# Mutating a minibinder against a bacterial DUF695 protein

Target, a bacterial DUF695 domain-containing protein: MAINQENWNFTYYKSSKLKAFISLSGENRGDEVQILYTLTVTDEDDNEKFQAGFESLPQAVTKINSQYGHWEFVDLEQGKSSDDGGCGSCAAH

Starting binder, 94 residues: SLELEPEMEVRPDRVDVLVRIRKGSNIRAVRVEFRVKFEIGGRKIPIAREERYAPLADGETLVRANVLLDERKKRLLRRAERVFAFVNIIEVEN

Structure prediction before any mutation:
């Protein structure tokens, strides 16, 4: 499974104590808000270790898959039904 | 799937961030993370992080964070070149 344009807002990649995901972001430019899709990497304390903003979703998806696609894929919509012993903190919630 | 549309209103004493969520699936609720940053001198300064739990209606659901600014943050806002809001789904309930 991989992050794509249909699941990006409820999926992420996880490795050790880091997770990589795409956030929806807005930038105030006068009377308008510009939409960006921001690739973000956080640690287990939600400290941001990396951010890069993209103007289009396909660009963000391409980047996160190329850089983090080898990490463990996590889908929040699937919930915590998996109690696998291979992930000490793989549950999304 | 979920469709998200963010909105932001910047006021002298607060930043109002909201997201419109339209669901196309059986998701009952989400937890939304909001972050606000000010850009000053090309550097993004973290201002706030908030979480909101939102049951999802069959149509559109509005989720809102009102970030009140203390005096230091008000001074930062007056210097800010840009204001950013970030919205992320951090939990899903089916």
């Amino acid at each position: 499974m991989a992050i794509n344009q249909e699941n990006w807002n409820f999926t992420y990649y996880k490795s050790s104590k880091l997770k990589a995901f795409i956030s929806l972001s807005g930038e105030n430019r006068g009377d308008e808000v510009q939409i960006l899709y921001t690739l973000t990497v956080t640690d287990e304390d939600d400290n941001e270790k990396f951010q890069a903003g993209f103007e289009s979703l396909p660009q963000a998806v391409t980047k996160i898959n190329s850089q983090y696609g080898h990490w463990e894929f996590v889908d929040l919509e699937q919930g915590k039904s998996s109690d696998d012993g291979g992930c000490g903190s793989c549950a999304a919630h | 799937s979920l469709e998200l549309e963010p909105e932001m209103e910047v006021r002298p004493d607060r930043v109002d961030v909201l997201v419109r969520i339209r669901k196309g699936s059986n998701i009952r609720a989400v937890r939304v993370e909001f972050r606000v940053k000010f850009e000053i001198g090309g550097r993004k300064i973290p201002i706030a992080r908030e979480e909101r739990y939102a049951p999802l209606a069959d149509g559109e659901t509005l989720v809102r964070a009102n970030v009140l600014l203390d005096e230091r943050k008000k001074r930062l806002l007056r210097r800010a070149e840009r204001v950013f809001a970030f919205v992320n789904i951090i939990e899903v309930e089916n």

The site centered on the target strand running from Phe21 to Asn28. Strand 6 of the starting binder paired with it, through backbone hydrogen bonds from binder Val83, Ala85 and Val87 to target Asn28, Gly26 and Leu24. Binder strand 1 lay against target Asn9, Leu24, Asn28 and Ile35, while strands 3 and 4 faced an acidic loop containing target Asp46 and Glu48. Another target loop supplied Leu76 and Glu77.

Every structure and binding outcome here was computed, not measured. Each step was compared with the parent sequence, the best design up to that point.

## 1. E3L

E3L made the binder more likely to bind, by the model, and was carried forward. Glu3, in strand 1, had no stable target contact, and leucine only grazed target Asn9, while binder Ile89 lost its contact with that residue. Removing a negative charge near an acidic target may have helped, but the contacts do not explain the gain.

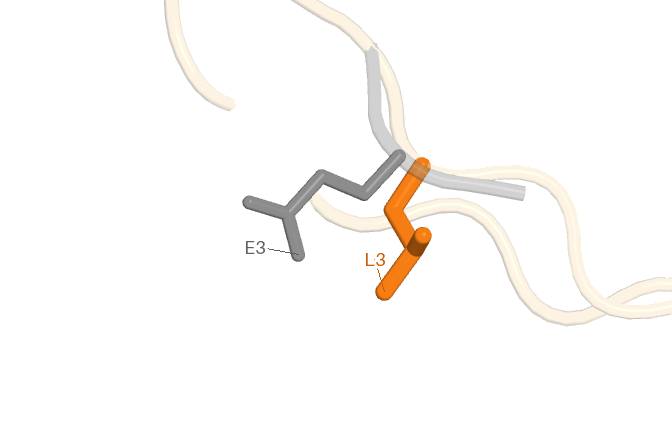
E3L, with no target residue near enough to draw; close-ups show the old side chain in gray, the new in orange and target residues in blue. These views use one predicted model apiece and draw its polar contacts as dashes; a bond that most other predictions lack is treated as absent in the text.

## 2. V87E

With V87E, the model judged binding less likely. This strand 6 position kept its backbone hydrogen bond to target Leu24, and binder Arg35 gained a salt bridge to target Asp46 but stopped packing against Glu48. Glutamate favors strands less than valine does, which may have destabilized the pairing.

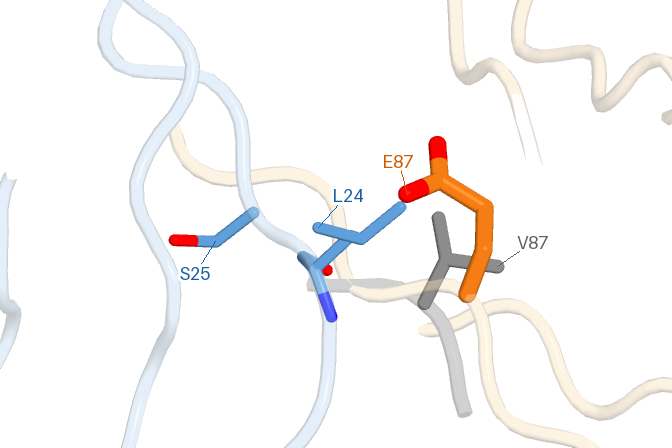
V87E beside target Leu24 and Ser25.

## 3. V92I

V92I lowered the predicted likelihood of binding. Val92, late in strand 6, rested against target Leu76, and the larger isoleucine also reached Phe10 and Glu77. Touching more of the target did not make a better design, perhaps because the extra methyl group fitted awkwardly.

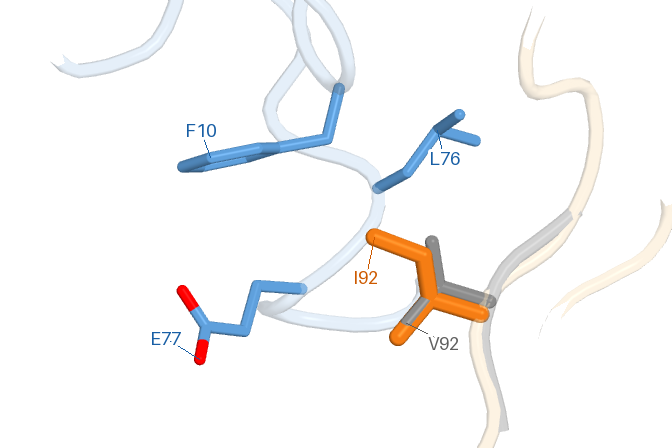
V92I with target Phe10, Leu76 and Glu77.

## 4. L3I

The L3I variant was less likely to bind, by the model. Both side chains merely brushed target Asn9, so the contacts offer no explanation. Isoleucine has the same atoms as leucine but branches nearer the backbone, suggesting that shape mattered.

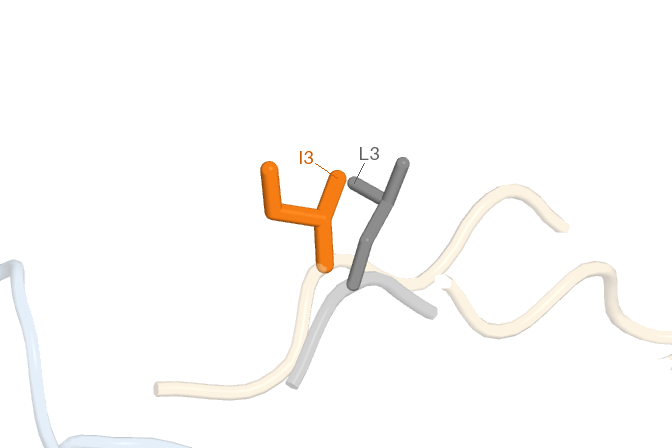
L3I, with no target residue close enough to show.

## 5. F84Y

F84Y left binding about as likely as before in the model, and the parent sequence stayed. Either ring on strand 6 lay against target Glu27, and the added hydroxyl found no hydrogen-bond partner on the target.

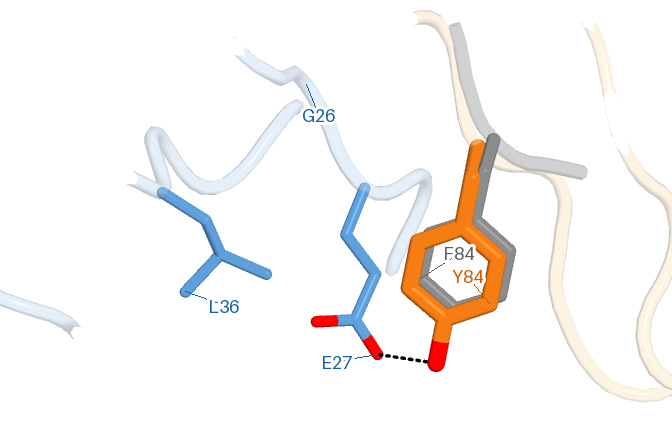
F84Y near target Gly26, Glu27 and Leu36.

## 6. E33Q

E33Q was predicted to make binding more likely and joined the parent sequence. Glu33, in strand 3, had placed a negative charge close to target Asp46. Neutral glutamine touched that residue only lightly and presumably relieved the repulsion. Binder Arg49 also traded its salt bridge with Asp46 for hydrogen bonds to the backbone of target Asp45 and Asp46, and binder Asn88 gained contact with target Ser23.

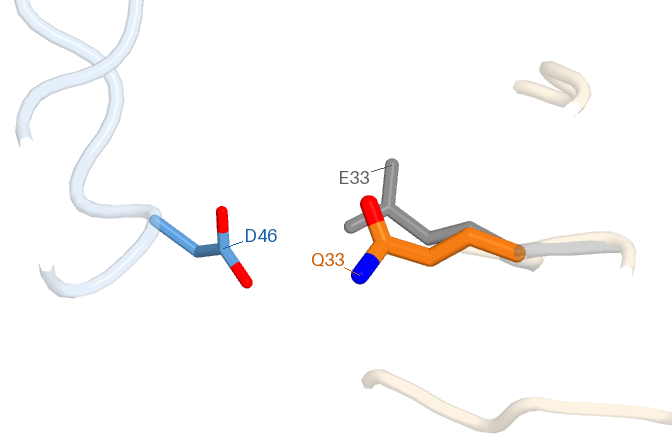
E33Q opposite target Asp46.

## 7. N88V

After N88V, the binder was far less likely to bind, by the model. Asn88, in strand 6, had contacted target Phe21 and Ser23, whereas valine kept only Phe21. A small polar amide probably suited the neighboring serine better than a branched hydrocarbon. The binder's N-terminus also rearranged, with Ser1 losing target Trp8 and Leu3 losing Asn9.

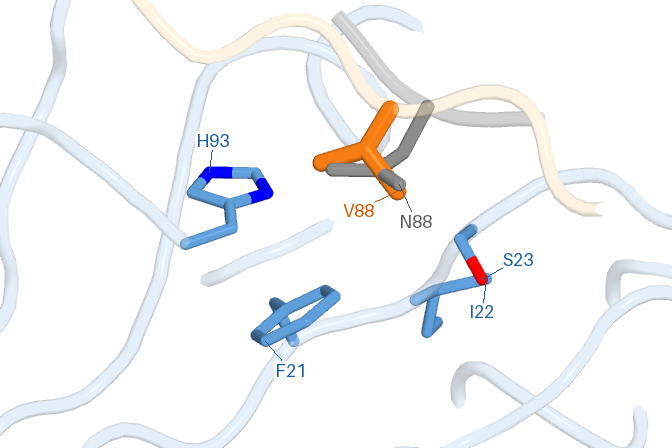
N88V among target Phe21, Ile22, Ser23 and His93.

## 8. L3F

The model rated L3F less likely to bind. In the current parent sequence, Leu3 lay against target Asn9 and Leu24 and made a backbone hydrogen bond to Asn9. Phenylalanine kept only a glancing contact with Asn9. Since isoleucine had also fallen short, leucine's shape seemed more important than hydrophobicity alone.

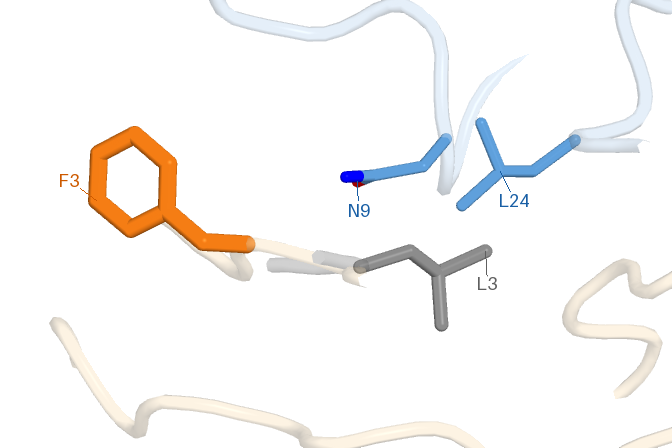
L3F near target Asn9 and Leu24.

## 9. E91L

E91L made binding far less likely, by the model. Glu91, in strand 6, had only skimmed target Leu76, yet the variant could not be placed reliably on the target. So faint a contact cannot account for the loss, and the glutamate may instead have supported the binder's own structure.

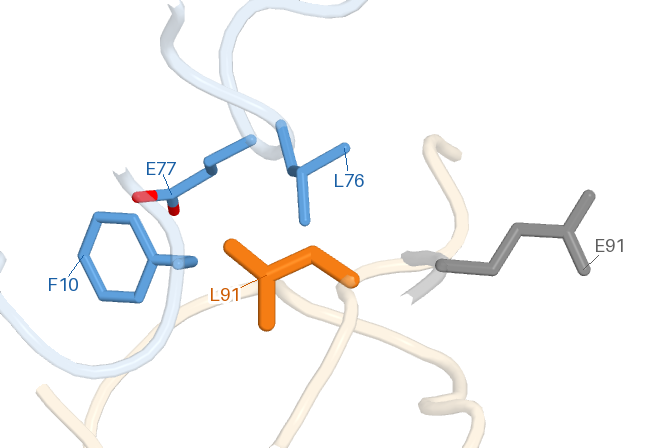
E91L laid onto the parent's pose, with target Phe10, Leu76 and Glu77.

## 10. I90Y

For I90Y, predicted binding was much less likely. Ile90, also in strand 6, had made marginal contact with target Leu76, and with tyrosine the binder's position became uncertain. The bulky ring may have disturbed the strand, though the contacts cannot confirm that.

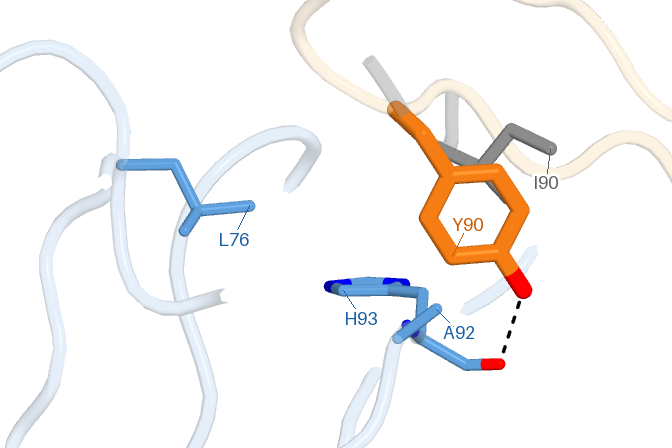
I90Y with target Leu76, Ala92 and His93.

## 11. P6E

P6E was neither more nor less likely to bind, by the model, and was not kept. Pro6, in strand 1, sat against target Leu24 and Ile35. Glutamate kept Leu24, exchanged Ile35 for Ser25 and hydrogen-bonded to the backbone of target Gly26. Those gains may have been offset as binder Ser1 and Leu3 lost their contacts with target Trp8 and Asn9.

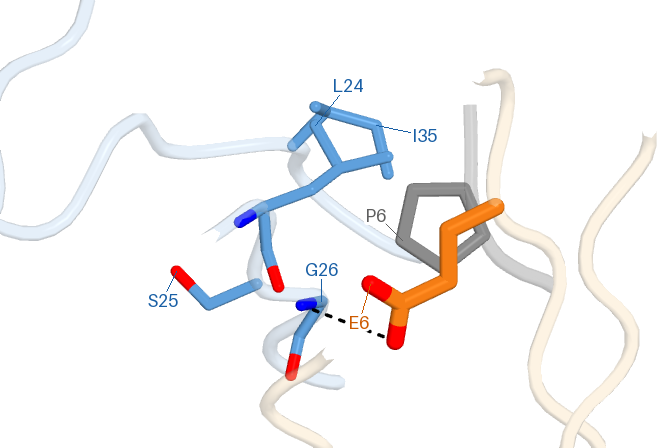
P6E with target Leu24, Ser25, Gly26 and Ile35.

## 12. I27R

I27R raised the modelled likelihood of binding and became part of the parent sequence. Ile27, in a binder loop, had leaned against target Glu77 without complementing its charge. Arginine preserved the packing and added a salt bridge, the likeliest source of the improvement.

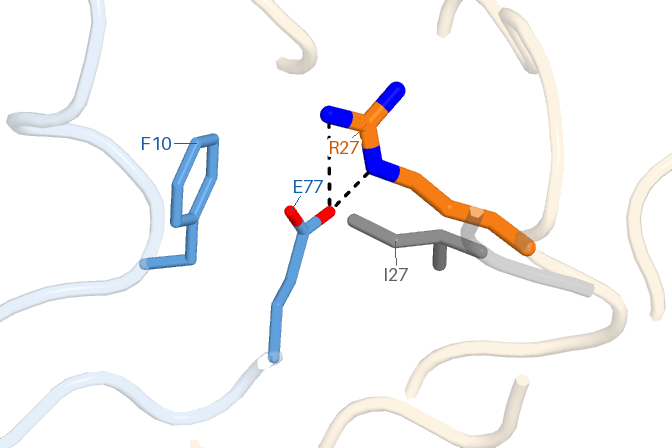
I27R near target Phe10 and Glu77.

## 13. R82K

By the model, R82K left the binder less likely to bind. Arg82, in strand 6, lay against target Glu27 and formed a salt bridge with it. Lysine did both as well, and additionally pressed against target Arg29. Closer contact with that positive residue, or the loss of arginine's broad guanidinium group, may have been the cost.

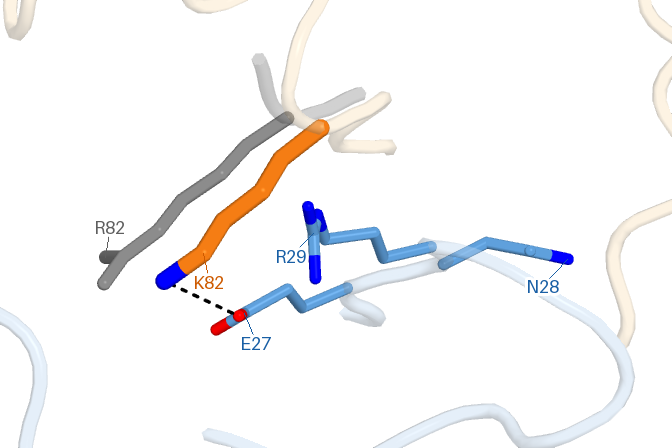
R82K with target Glu27, Asn28 and Arg29.

## 14. E91P

The E91P variant was far less likely to bind, by the model. Glutamate's light touch on target Leu76 again gave way to a complex with no dependable arrangement. Proline disrupts strands, but leucine had fared badly too, so losing the glutamate itself may have been the shared problem.

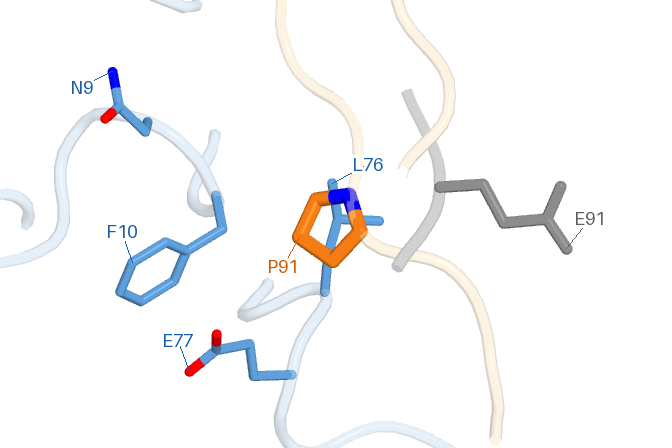
E91P laid onto the parent's pose, with target Asn9, Phe10, Leu76 and Glu77.

## 15. P6A

P6A sharply reduced the predicted likelihood of binding. Alanine retained contact with target Leu24 but lost Ile35, and binder Leu2 and Leu3 lost interactions with target Asn9. Glutamate had also given up Ile35 but reached Ser25 and Gly26 instead, so alanine was probably too short to compensate.

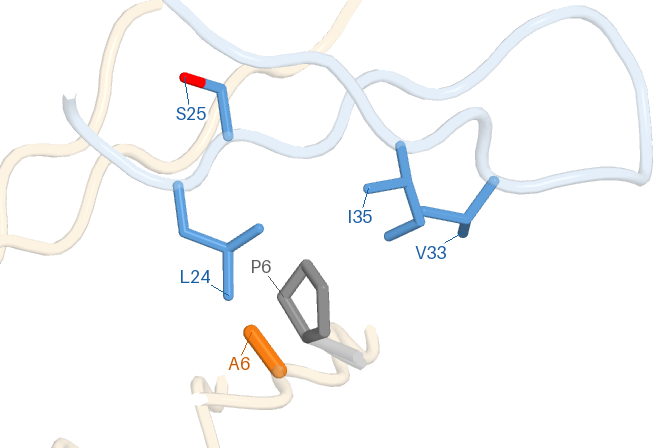
P6A facing target Leu24, Ser25, Val33 and Ile35.

## 16. R27K

With R27K, binding became far less likely in the model. Lysine still lay against target Glu77 but formed no salt bridge, and binder Gln33 lost a hydrogen bond it had been making to target Asp46. Positive charge alone was apparently insufficient, and arginine's reach and forked head probably let it engage the carboxylate.

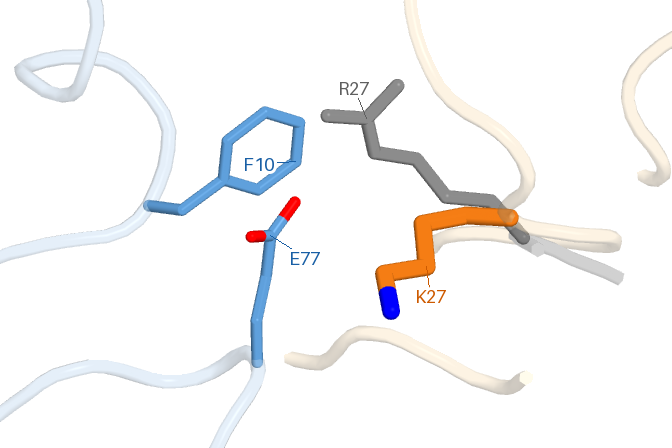
R27K near target Phe10 and Glu77.

## 17. P6L

P6L gave a design more likely to bind, by the model, and was carried forward. Where proline had contacted target Leu24 and Ile35, leucine lay against Leu24 and Ser25. It plausibly supplied the reach that alanine lacked, without bringing glutamate's charge next to a hydrophobic patch.

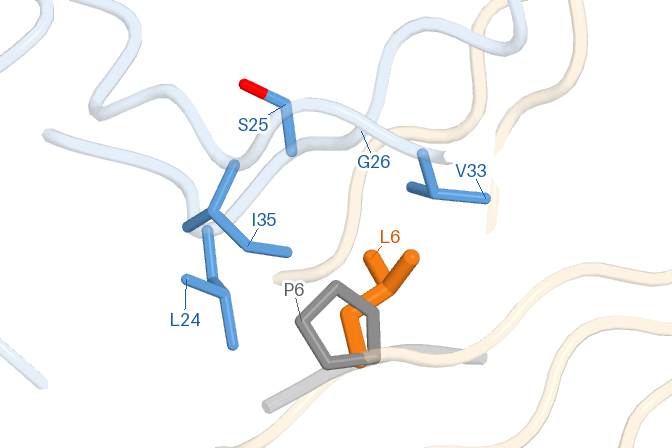
P6L with target Leu24, Ser25, Gly26, Val33 and Ile35.

## 18. E5M

The predicted likelihood of binding was about unchanged by E5M, so the parent sequence stood. Glutamate and methionine alike only grazed target Leu24 from strand 1. Removing a negative charge brought no clear benefit at this peripheral position.

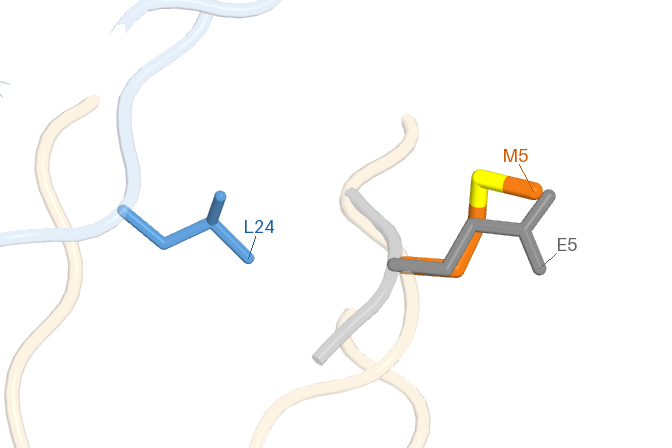
E5M beside target Leu24.

## 19. M8K

M8K made the binder much less likely to bind, by the model. Met8, in strand 1, had nestled against target Glu27, Asn28 and Val33. Lysine kept Glu27 and hydrogen-bonded to Asn28, but lost Val33 and formed no salt bridge. Binder Val10 also lost contact with target Asn28. The new polar bond apparently could not replace methionine's nonpolar packing.

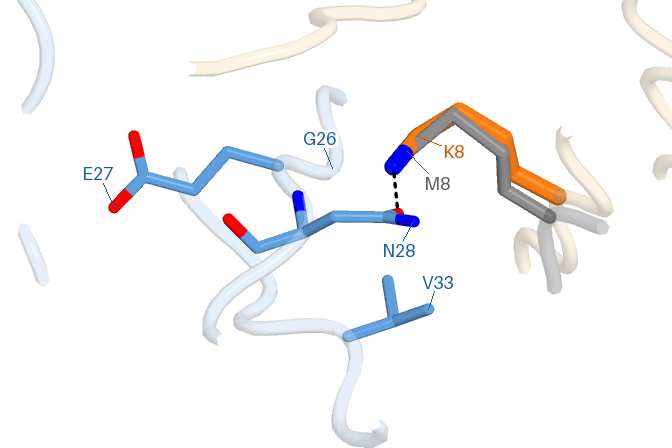
M8K with target Gly26, Glu27, Asn28 and Val33.

## The final design

The best design came from step 17 and carried E3L/P6L/I27R/E33Q. By the model, it was far more likely to bind than the starting binder, and its interface was predicted with confidence.

Final sequence: SLLLELEMEVRPDRVDVLVRIRKGSNRRAVRVQFRVKFEIGGRKIPIAREERYAPLADGETLVRANVLLDERKKRLLRRAERVFAFVNIIEVEN

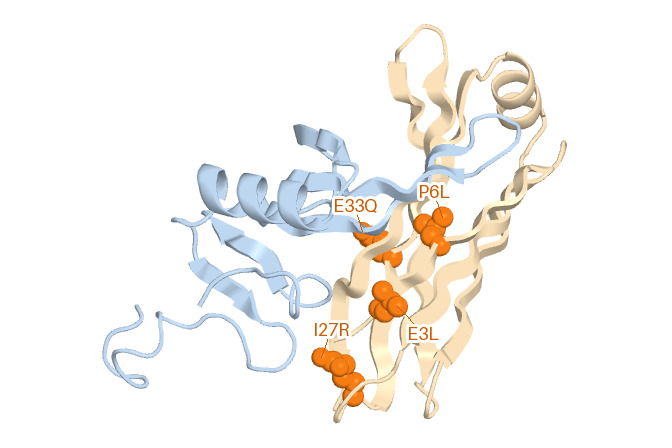
The final complex, with the target in pale blue, the binder in pale orange and side chains that differ from the start as orange spheres.

## What this target wants

The predictions favored a binder built around strand pairing, with the backbone of Val83, Ala85 and Val87 bonded to target Asn28, Gly26 and Leu24. Along that binder strand, they preferred arginine at 82, valine at 87 and 92, and asparagine at 88, while accepting either phenylalanine or tyrosine at 84. Binder Ile90 and Glu91 were best left alone despite their slight contacts.

On strand 1, the model favored well-fitted nonpolar side chains: leucine at 6 against target Leu24 and Ser25, methionine at 8 against target Val33, and leucine at 3.

Around the target's acidic loops, it favored arginine at binder position 27 for target Glu77 and neutral glutamine at 33 for target Asp46. Binder Arg35, Lys37 and Arg49 also engaged the Asp45–Glu48 loop, though they were never varied.

The predictions argued against glutamate at binder positions 33 and 87, lysine at 8, alanine at 6, and lysine in place of Arg27 or Arg82.